The target is a Blue (type 1) copper domain-containing protein from Caudoviricetes, and the binder is a minibinder of 94 residues. Every structure and every ranking here is computed; nothing has been measured, so all effects on binding are predictions.

Target sequence: MGYDGNLVFEPSEVTIAAGESVHFVNNMLPPHNVVVEDHPEISHEGLAMMPGEEFDVTFAEAGDYTYWCGPHKGAGMIGTVHVE

Starting design: RVRIDMRDANGKGNLPLVSMPANSSESLDQTLRRAARAFAEKFGGLDLSKLDLDAEEFSSDDKVAYVFEFDGLDFTLWRRGSEWYLMASPRLNQ

Predicted complex (target, then binder):
Amino acid sequence: MGYDGNLVFEPSEVTIAAGESVHFVNNMLPPHNVVVEDHPEISHEGLAMMPGEEFDVTFAEAGDYTYWCGPHKGAGMIGTVHVE
Amino acid sequence: RVRIDMRDANGKGNLPLVSMPANSSESLDQTLRRAARAFAEKFGGLDLSKLDLDAEEFSSDDKVAYVFEFDGLDFTLWRRGSEWYLMASPRLNQ
């Protein structure tokens, strides 16, 4: 196959304060979104189809949140937000 | 505000990719097979006779992507404008 890349969230683990947002930027061609485990109300399921698309995800309550890109969870595109 | 980039870990942006014109007369199954054939012709390795066409759909509004796994790779099929794109990426535990 002659390729060696992985699709990732970079950084894949971050810490924020309750009420803060995380700003996601799409830097690649395939569509990406953000699905937060067990929290559809804070997920951004809308697909970012274009390089350079951006969106925010707001975490109102303290906790540890696992999230992934829906299309690319199988490719290991997973992250964690620690909300204090 | 914390920023997270959705990117290729190696920073190259060179994942295998093919494109083809959309055909409104094609079903999803026909589109998937045509894309897989175009991919195999360019890169090899994907055997159309063994393809399980059980792709998972991810849709929002008027945007859609389809994902299937073959031979340890994740394949993403999506449409932008009048073109379909099919790209392969390695799975995490490869």

In the modelled complex, the binder's first strand lies beside the target's strands. V2, I4, D5, M6 and R7 form backbone hydrogen bonds with target residues between V8 and N27, while the side chains of I4 and M6 sit among apolar target residues such as F9 and F24. A second region, on strands 3 to 5, covers the target's loops: F58 and V67 lie against P71, A65 against P31, and W78 across L29, P30, P31 and M49. Near the binder's C-terminus, P90 touches the target's Y3 and G5, and L92 touches G76. Each mutant below is compared with the running best, which at first is this design.

The first mutant is F58M + A65E + V67T. F58 rests on the target's G70 and P71, A65 on P31, and V67 on P71. The mutant ranks far lower, and the running best stays. The model no longer places the binder with confidence, so there are no new contacts to interpret. E65 brings a charge and T67 a polar group to an apolar patch, which may contribute, but the three mutations cannot be separated.

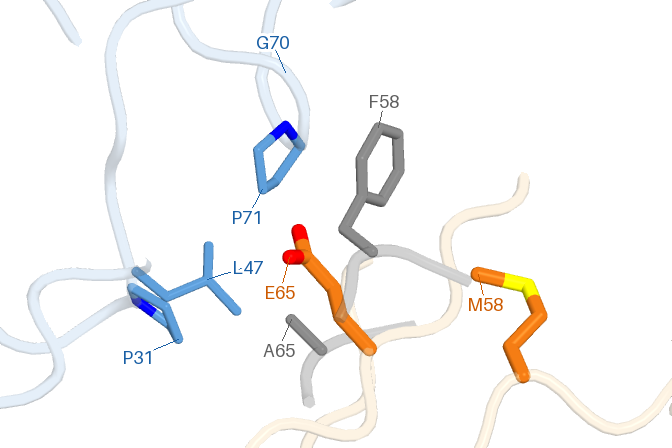
Binder mutations F58M and A65E near the target's P31, L47, G70 and P71, with old side chains gray, new ones orange and target residues blue. Dashes in these pictures mark polar contacts in a single prediction; the text follows the consensus of the predictions, so the two can differ.

Next comes F58L + S59E + S89R. F58 still covers G70 and P71, S59 only grazes the target's L47, and S89 sits on L7. The predicted effect is strongly negative, and the mutations are dropped. Again the model offers no trustworthy pose. The mutant loses an aromatic ring at 58 and gains two charged side chains; either change could be to blame.

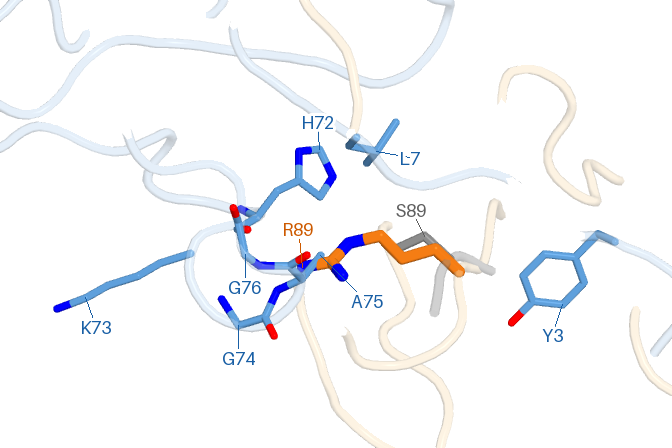
Binder mutation S89R near the target's Y3, L7 and the stretch from H72 to G76.

The mutant F43M + K63Y + L73F changes one residue with no steady contact, F43, and two that have them. K63 hydrogen-bonds to the backbone of the target's L47 and packs against L47 and M49; L73 packs against M1 and Y3. This mutant is predicted to bind worse, so the running best is unchanged. Y63 and F73 keep their packing, and M43 grazes M1, but the hydrogen bond from residue 63 is gone. That loss may matter, though contacts made by R1, D74 and R91 also disappear.

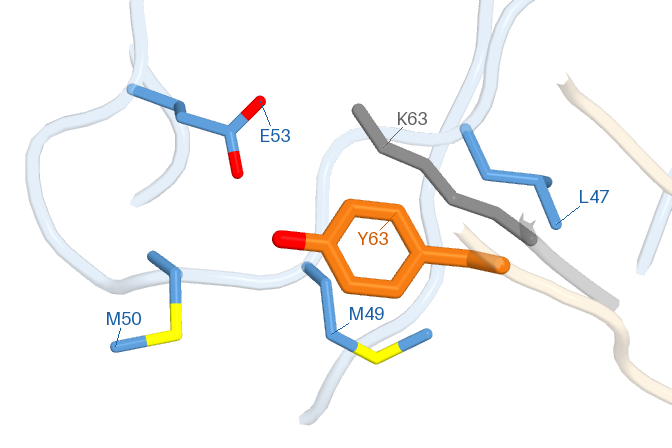
Binder mutation K63Y near the target's L47, M49, M50 and E53.

In P90A + L92K, both mutations lie near the C-terminus, where P90 packs on the target's Y3 and G5 and L92 on G76. The mutant ranks higher and becomes the running best, so A90 and K92 are carried forward. A90 now packs against D4, G5 and N6, and the backbone of K92 hydrogen-bonds with that of A75. The smaller alanine may fit more closely against the target's loop, but the two mutations were made together and share the credit.

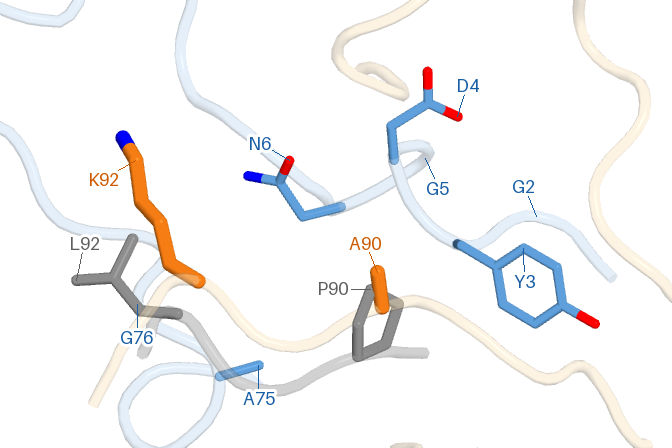
Binder mutations P90A and L92K near the target's G2 to N6, A75 and G76.

The mutant W78L + R91F replaces W78, which spans the target's L29, P30, P31 and M49, and R91, whose side chain hydrogen-bonds to the backbone of G74. It ranks far lower and is set aside. L78 reaches only P31 and M49, while F91 has no steady contact. Leucine is smaller than tryptophan and probably covers too little of this surface, although the lost hydrogen bond at 91 may add to the harm.

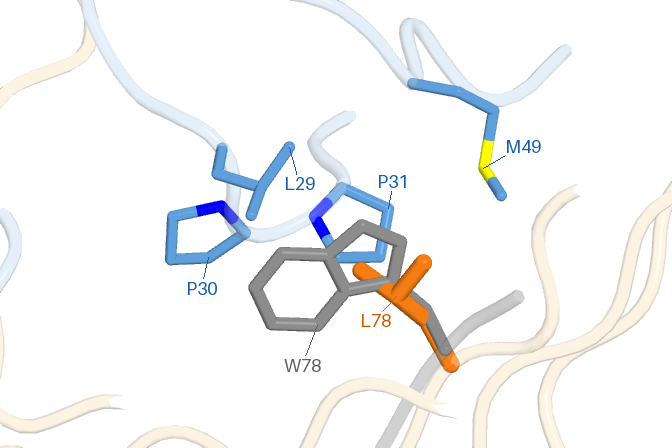
Binder mutation W78L near the target's L29, P30, P31 and M49.

L17K + F39T + R80K follows. L17 barely reaches the target's L29, F39 packs on M1, and R80 packs on M50. The mutant is predicted to weaken binding, and the running best stands. K80 keeps its contact with M50, but K17 has no steady contact and T39 only brushes M1. Swapping two apolar side chains for polar ones is the likelier cost, though no single mutation is isolated.

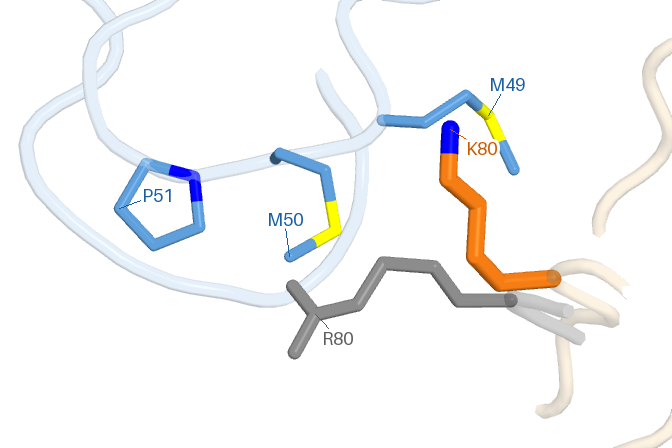
Binder mutation R80K near the target's M49, M50 and P51.

F58L returns in F58L + V67K + Q94R. F58 packs on the target's G70 and P71, V67 on P71, and Q94 barely meets G76. The mutant ranks far lower and is not kept. No confident pose remains to examine. K67 would set a charge against a proline, and L58 lacks the aromatic ring; both are plausible causes.

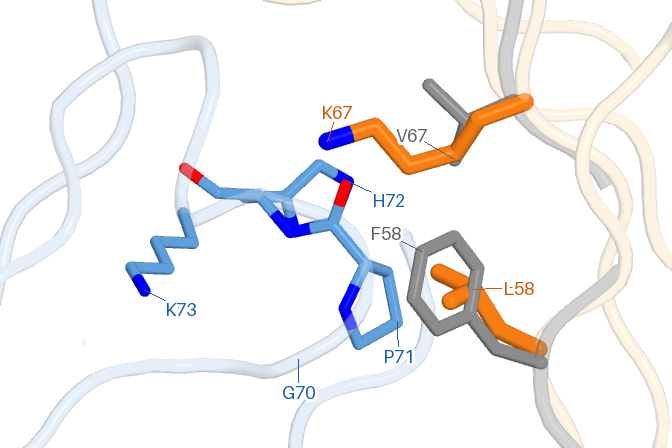
Binder mutations F58L and V67K near the target's G70, P71, H72 and K73.

In A9K + T76R + A90L, A9 packs on the target's N6 and V8 and shares a backbone hydrogen bond with N6. T76 packs on P30 and hydrogen-bonds to H72, and A90 packs on D4, G5 and N6. The predicted effect is strongly negative, so all three old residues remain. K9 keeps its contacts. R76, however, loses the hydrogen bond and only skims P30 and P31, and L90 only skims Y3. The larger side chains at 76 and 90 may fit poorly in their places.

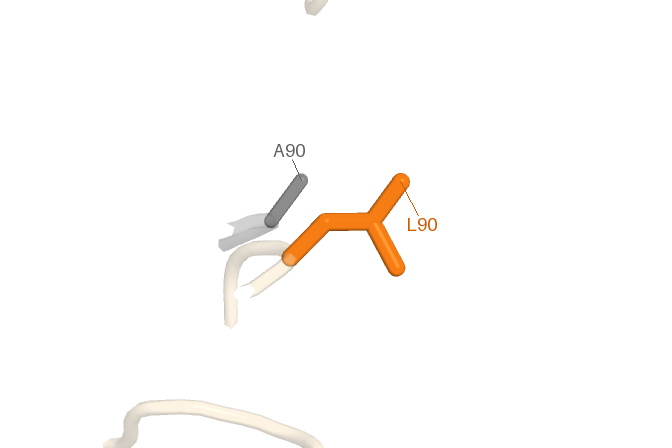
Binder mutation A90L, with no target residue close enough to be drawn.

The mutant M6L + N10L touches the first strand and the loop after it. M6 packs among the target's F9, F24, V25, N26, H32, F55 and M77, with backbone hydrogen bonds to V25 and N27; N10 hydrogen-bonds to D4. It ranks lower, leaving the running best in place. L6 keeps the backbone bonds but loses V25, N26 and F55, and L10 packs on D4 and G5 without the hydrogen bond. Leucine's shorter side chain may fill the pocket less well, but N10L could also contribute.

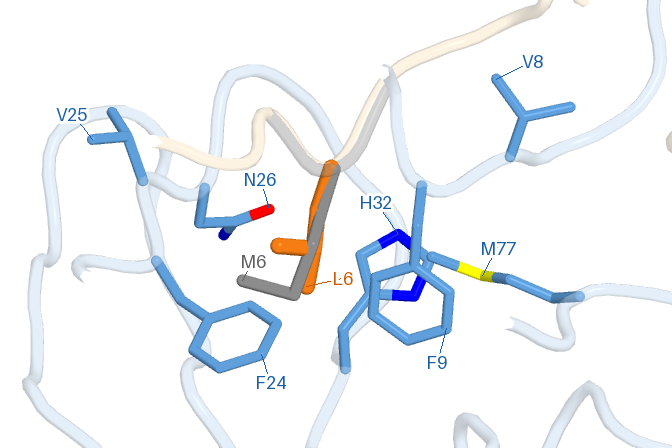
Binder mutation M6L near the target's F9, F24, V25, H32 and M77.

I4K + D8E + K92N changes I4, which packs on the target's F9, V14, V22 and F24 and has backbone hydrogen bonds with H23 and V25. D8 makes only light contacts, and K92 has its backbone bond with A75. The mutant is predicted to bind far worse, and none of it is kept. The binder shifts on the target: K4 merely grazes S21 and H23, E8 takes up new contacts with F9 and V25, and N92 keeps its bond with A75. A charged lysine is a poor match for the apolar site that isoleucine fills, which probably explains much of the fall.

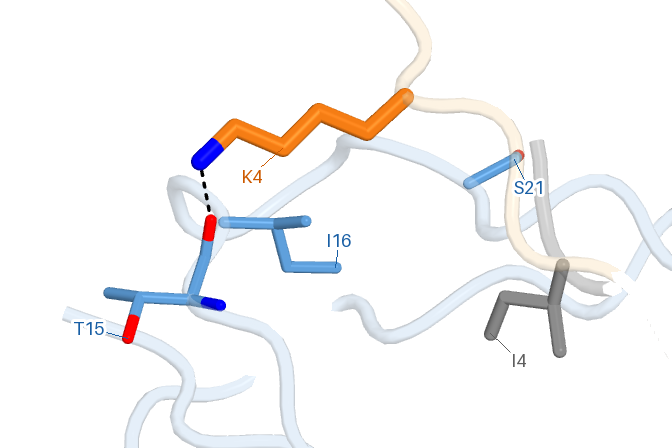
Binder mutation I4K near the target's T15, I16 and S21.

With R80E + Y85R, the contact at stake is that of R80 with the target's M50, since Y85 has no steady contact. The mutant ranks about level with the running best, which is retained. E80 lightly touches L29, M49 and M50, and R85 touches nothing steadily. Position 80 seems to depend little on charge, perhaps because its contact is small.

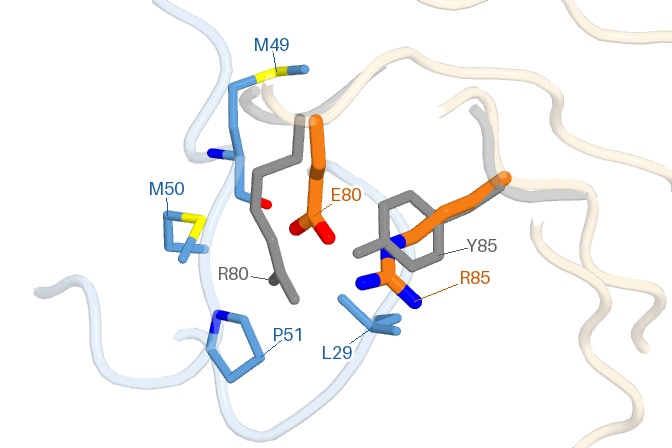
Binder mutations R80E and Y85R near the target's L29, M49, M50 and P51.

The mutant R1S + A65V + D74V starts from R1, which packs on the target's S21, H23 and D56 and forms a salt bridge with D56. A65 packs on P31, and D74 on A75. The mutant is predicted to bind better; it becomes the running best, and S1, V65 and V74 are carried forward. S1 keeps only S21, V74 still packs on A75, and V65 now reaches P31, L47 and P71. The larger apolar side chain at 65 is a likely source of the gain, but no mutant tests it alone.

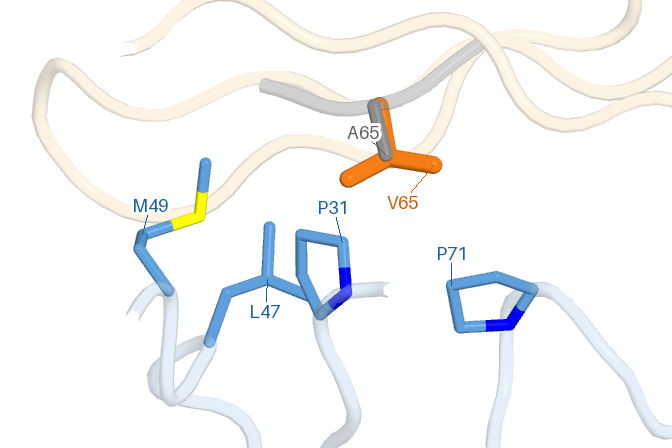
Binder mutation A65V near the target's P31, L47, M49 and P71.

D5N + R7Q alters two strand residues. D5 has a backbone hydrogen bond with the target's E10 and packs on N27; R7 has one with V8 and packs on E10. The prediction is essentially unchanged, and D5 and R7 stay. N5 and Q7 keep these contacts and each adds a hydrogen bond to N27. Why the additions bring no gain is not clear from the contacts.

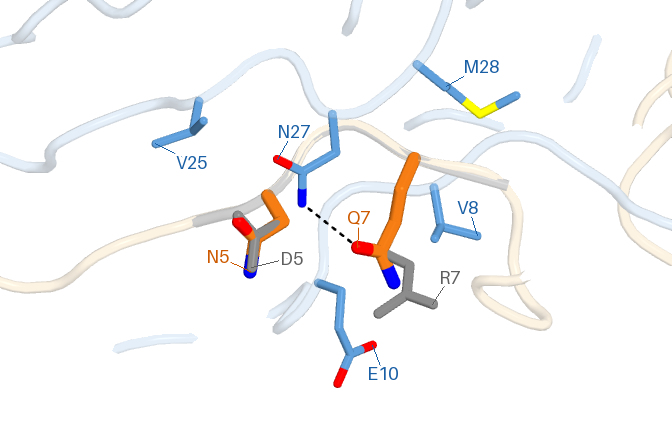
Binder mutations D5N and R7Q near the target's V8, E10, V25, N27 and M28.

D5N + R7Q + S89A repeats that pair and adds a mutation at S89, which packs on the target's L7. This mutant, too, ranks about the same as the running best and does not replace it. N5 and Q7 again hydrogen-bond to N27, and A89 still packs on L7. A9 loses its packing on N6 and V8. The preserved contact at 89 suggests that serine's hydroxyl matters little there.

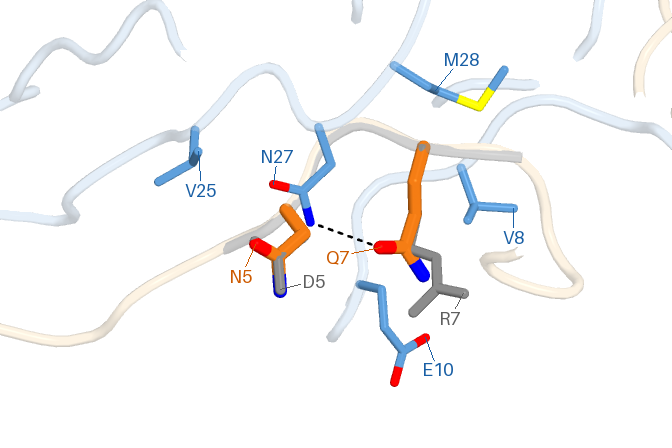
Binder mutations D5N and R7Q, shown from the mutant that also carries S89A, near the target's V8, E10, V25, N27 and M28.

In V2L + R80M + Y85L, V2 packs on the target's V14 and I16 and has a backbone hydrogen bond with H23, R80 packs on M50, and Y85 lacks a steady contact. No clear change is predicted, so the running best holds. L2 and M80 preserve the old contacts, and L85 just reaches L29. Valine and leucine are both apolar, which may be why either serves at position 2.

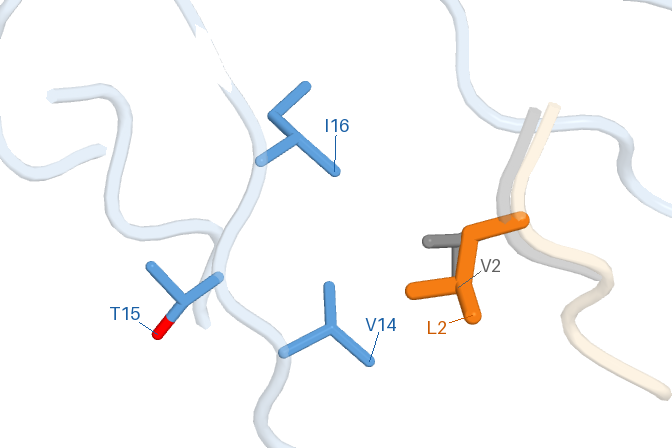
Binder mutation V2L near the target's V14, T15 and I16.

R7Q + R80M pairs two mutations already seen in other company. R7 pairs through its backbone with the target's V8 and packs on E10; R80 packs on M50. The mutant ranks level with the running best and is not adopted. Q7 keeps the backbone bond, hydrogen-bonds to N27 and trades E10 for M28, while M80 packs on M49 and M50. At position 7 the unchanged backbone bond may count for more than the side chain's charge.

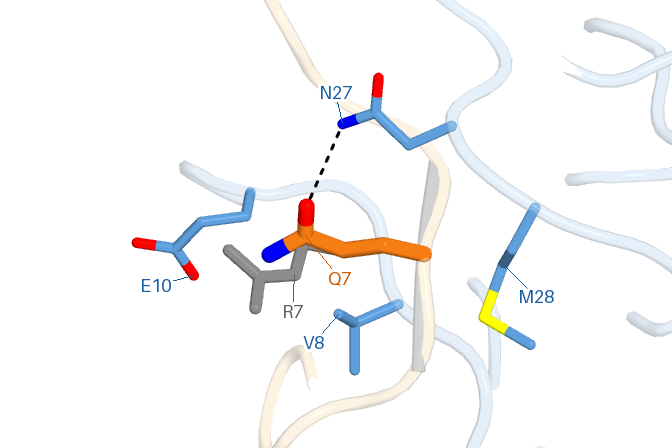
Binder mutation R7Q near the target's V8, E10, N27 and M28.

M6Y + T76Y returns to M6, set among the target's F9, F24, N26, H32, F55 and M77, and to T76, which packs on P30 and hydrogen-bonds to H72. The mutant ranks far lower, and both original residues stay. The model finds no confident pose. Tyrosine is bulkier and more rigid than methionine, so it may not fit the pocket, but T76Y could be equally harmful.

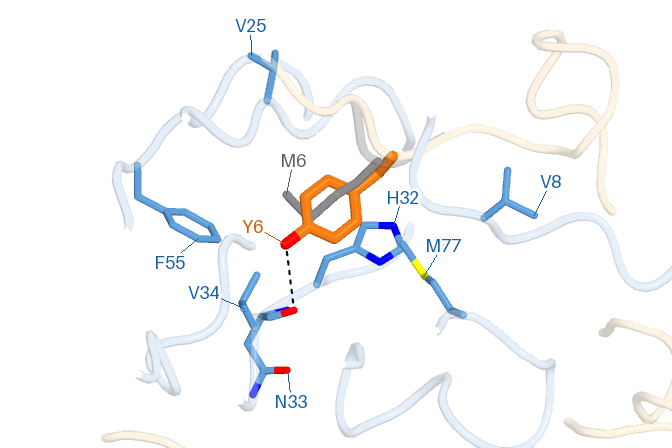
Binder mutation M6Y near the target's V8, V25, H32, F55 and M77.

R3K + F58H changes R3, which packs on the target's V25, and F58, which packs on G70 and P71. The mutant is predicted to bind about as well as the running best, which is kept. K3 and H58 make the same contacts as the residues they replace. Lysine preserves the positive charge, and histidine preserves an aromatic ring, which may explain the tolerance.

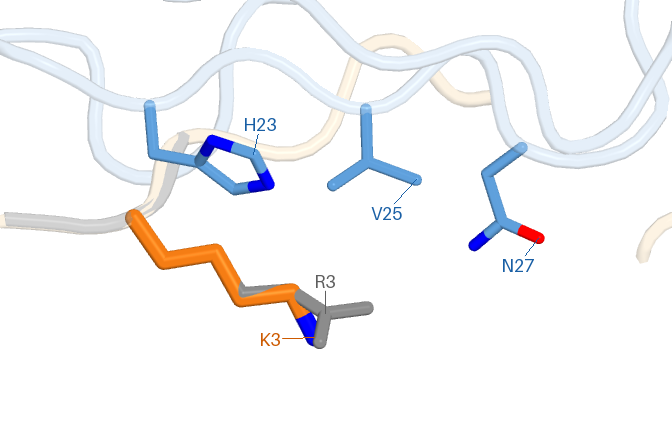
Binder mutation R3K near the target's H23, V25 and N27.

The overall best is therefore the starting design with P90A + L92K and R1S + A65V + D74V. It ranks far higher than the start, and its modelled interface is confident.

Final design: SVRIDMRDANGKGNLPLVSMPANSSESLDQTLRRAARAFAEKFGGLDLSKLDLDAEEFSSDDKVVYVFEFDGLVFTLWRRGSEWYLMASARKNQ

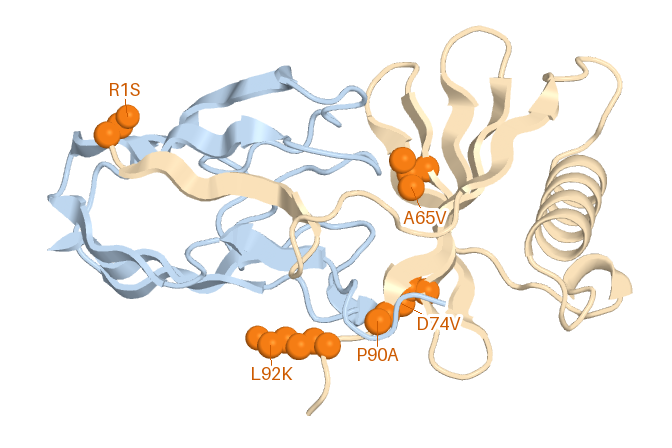
The whole final complex, with the target pale blue, the binder pale orange and the side chains that differ from the start shown as orange spheres.

The predictions favor a binder whose first strand pairs with the target's backbone and points apolar side chains inward. Position 4 wants an apolar residue such as isoleucine; lysine there comes with a large loss. Position 6 is best left as methionine, since the mutants with leucine and tyrosine both fall. Position 2 accepts valine or leucine, and positions 3, 5 and 7 tolerate the polar swaps tried. Over the target's proline-rich loops, tryptophan at 78 appears important, and 58 seems to want an aromatic ring: histidine holds level, while methionine and leucine appear only in mutants that fail badly. Valine suits 65 and 67, where charged or polar replacements occur only in failing groups. Threonine at 76 is worth keeping, because arginine and tyrosine both accompany large losses. Near the C-terminus, a small alanine at 90 with lysine at 92 is favored as a pair, and leucine at 90 is best avoided. Position 80 is permissive, with glutamate and methionine both holding level. Most of these mutations were tested in groups, so each lesson about a single position remains an inference.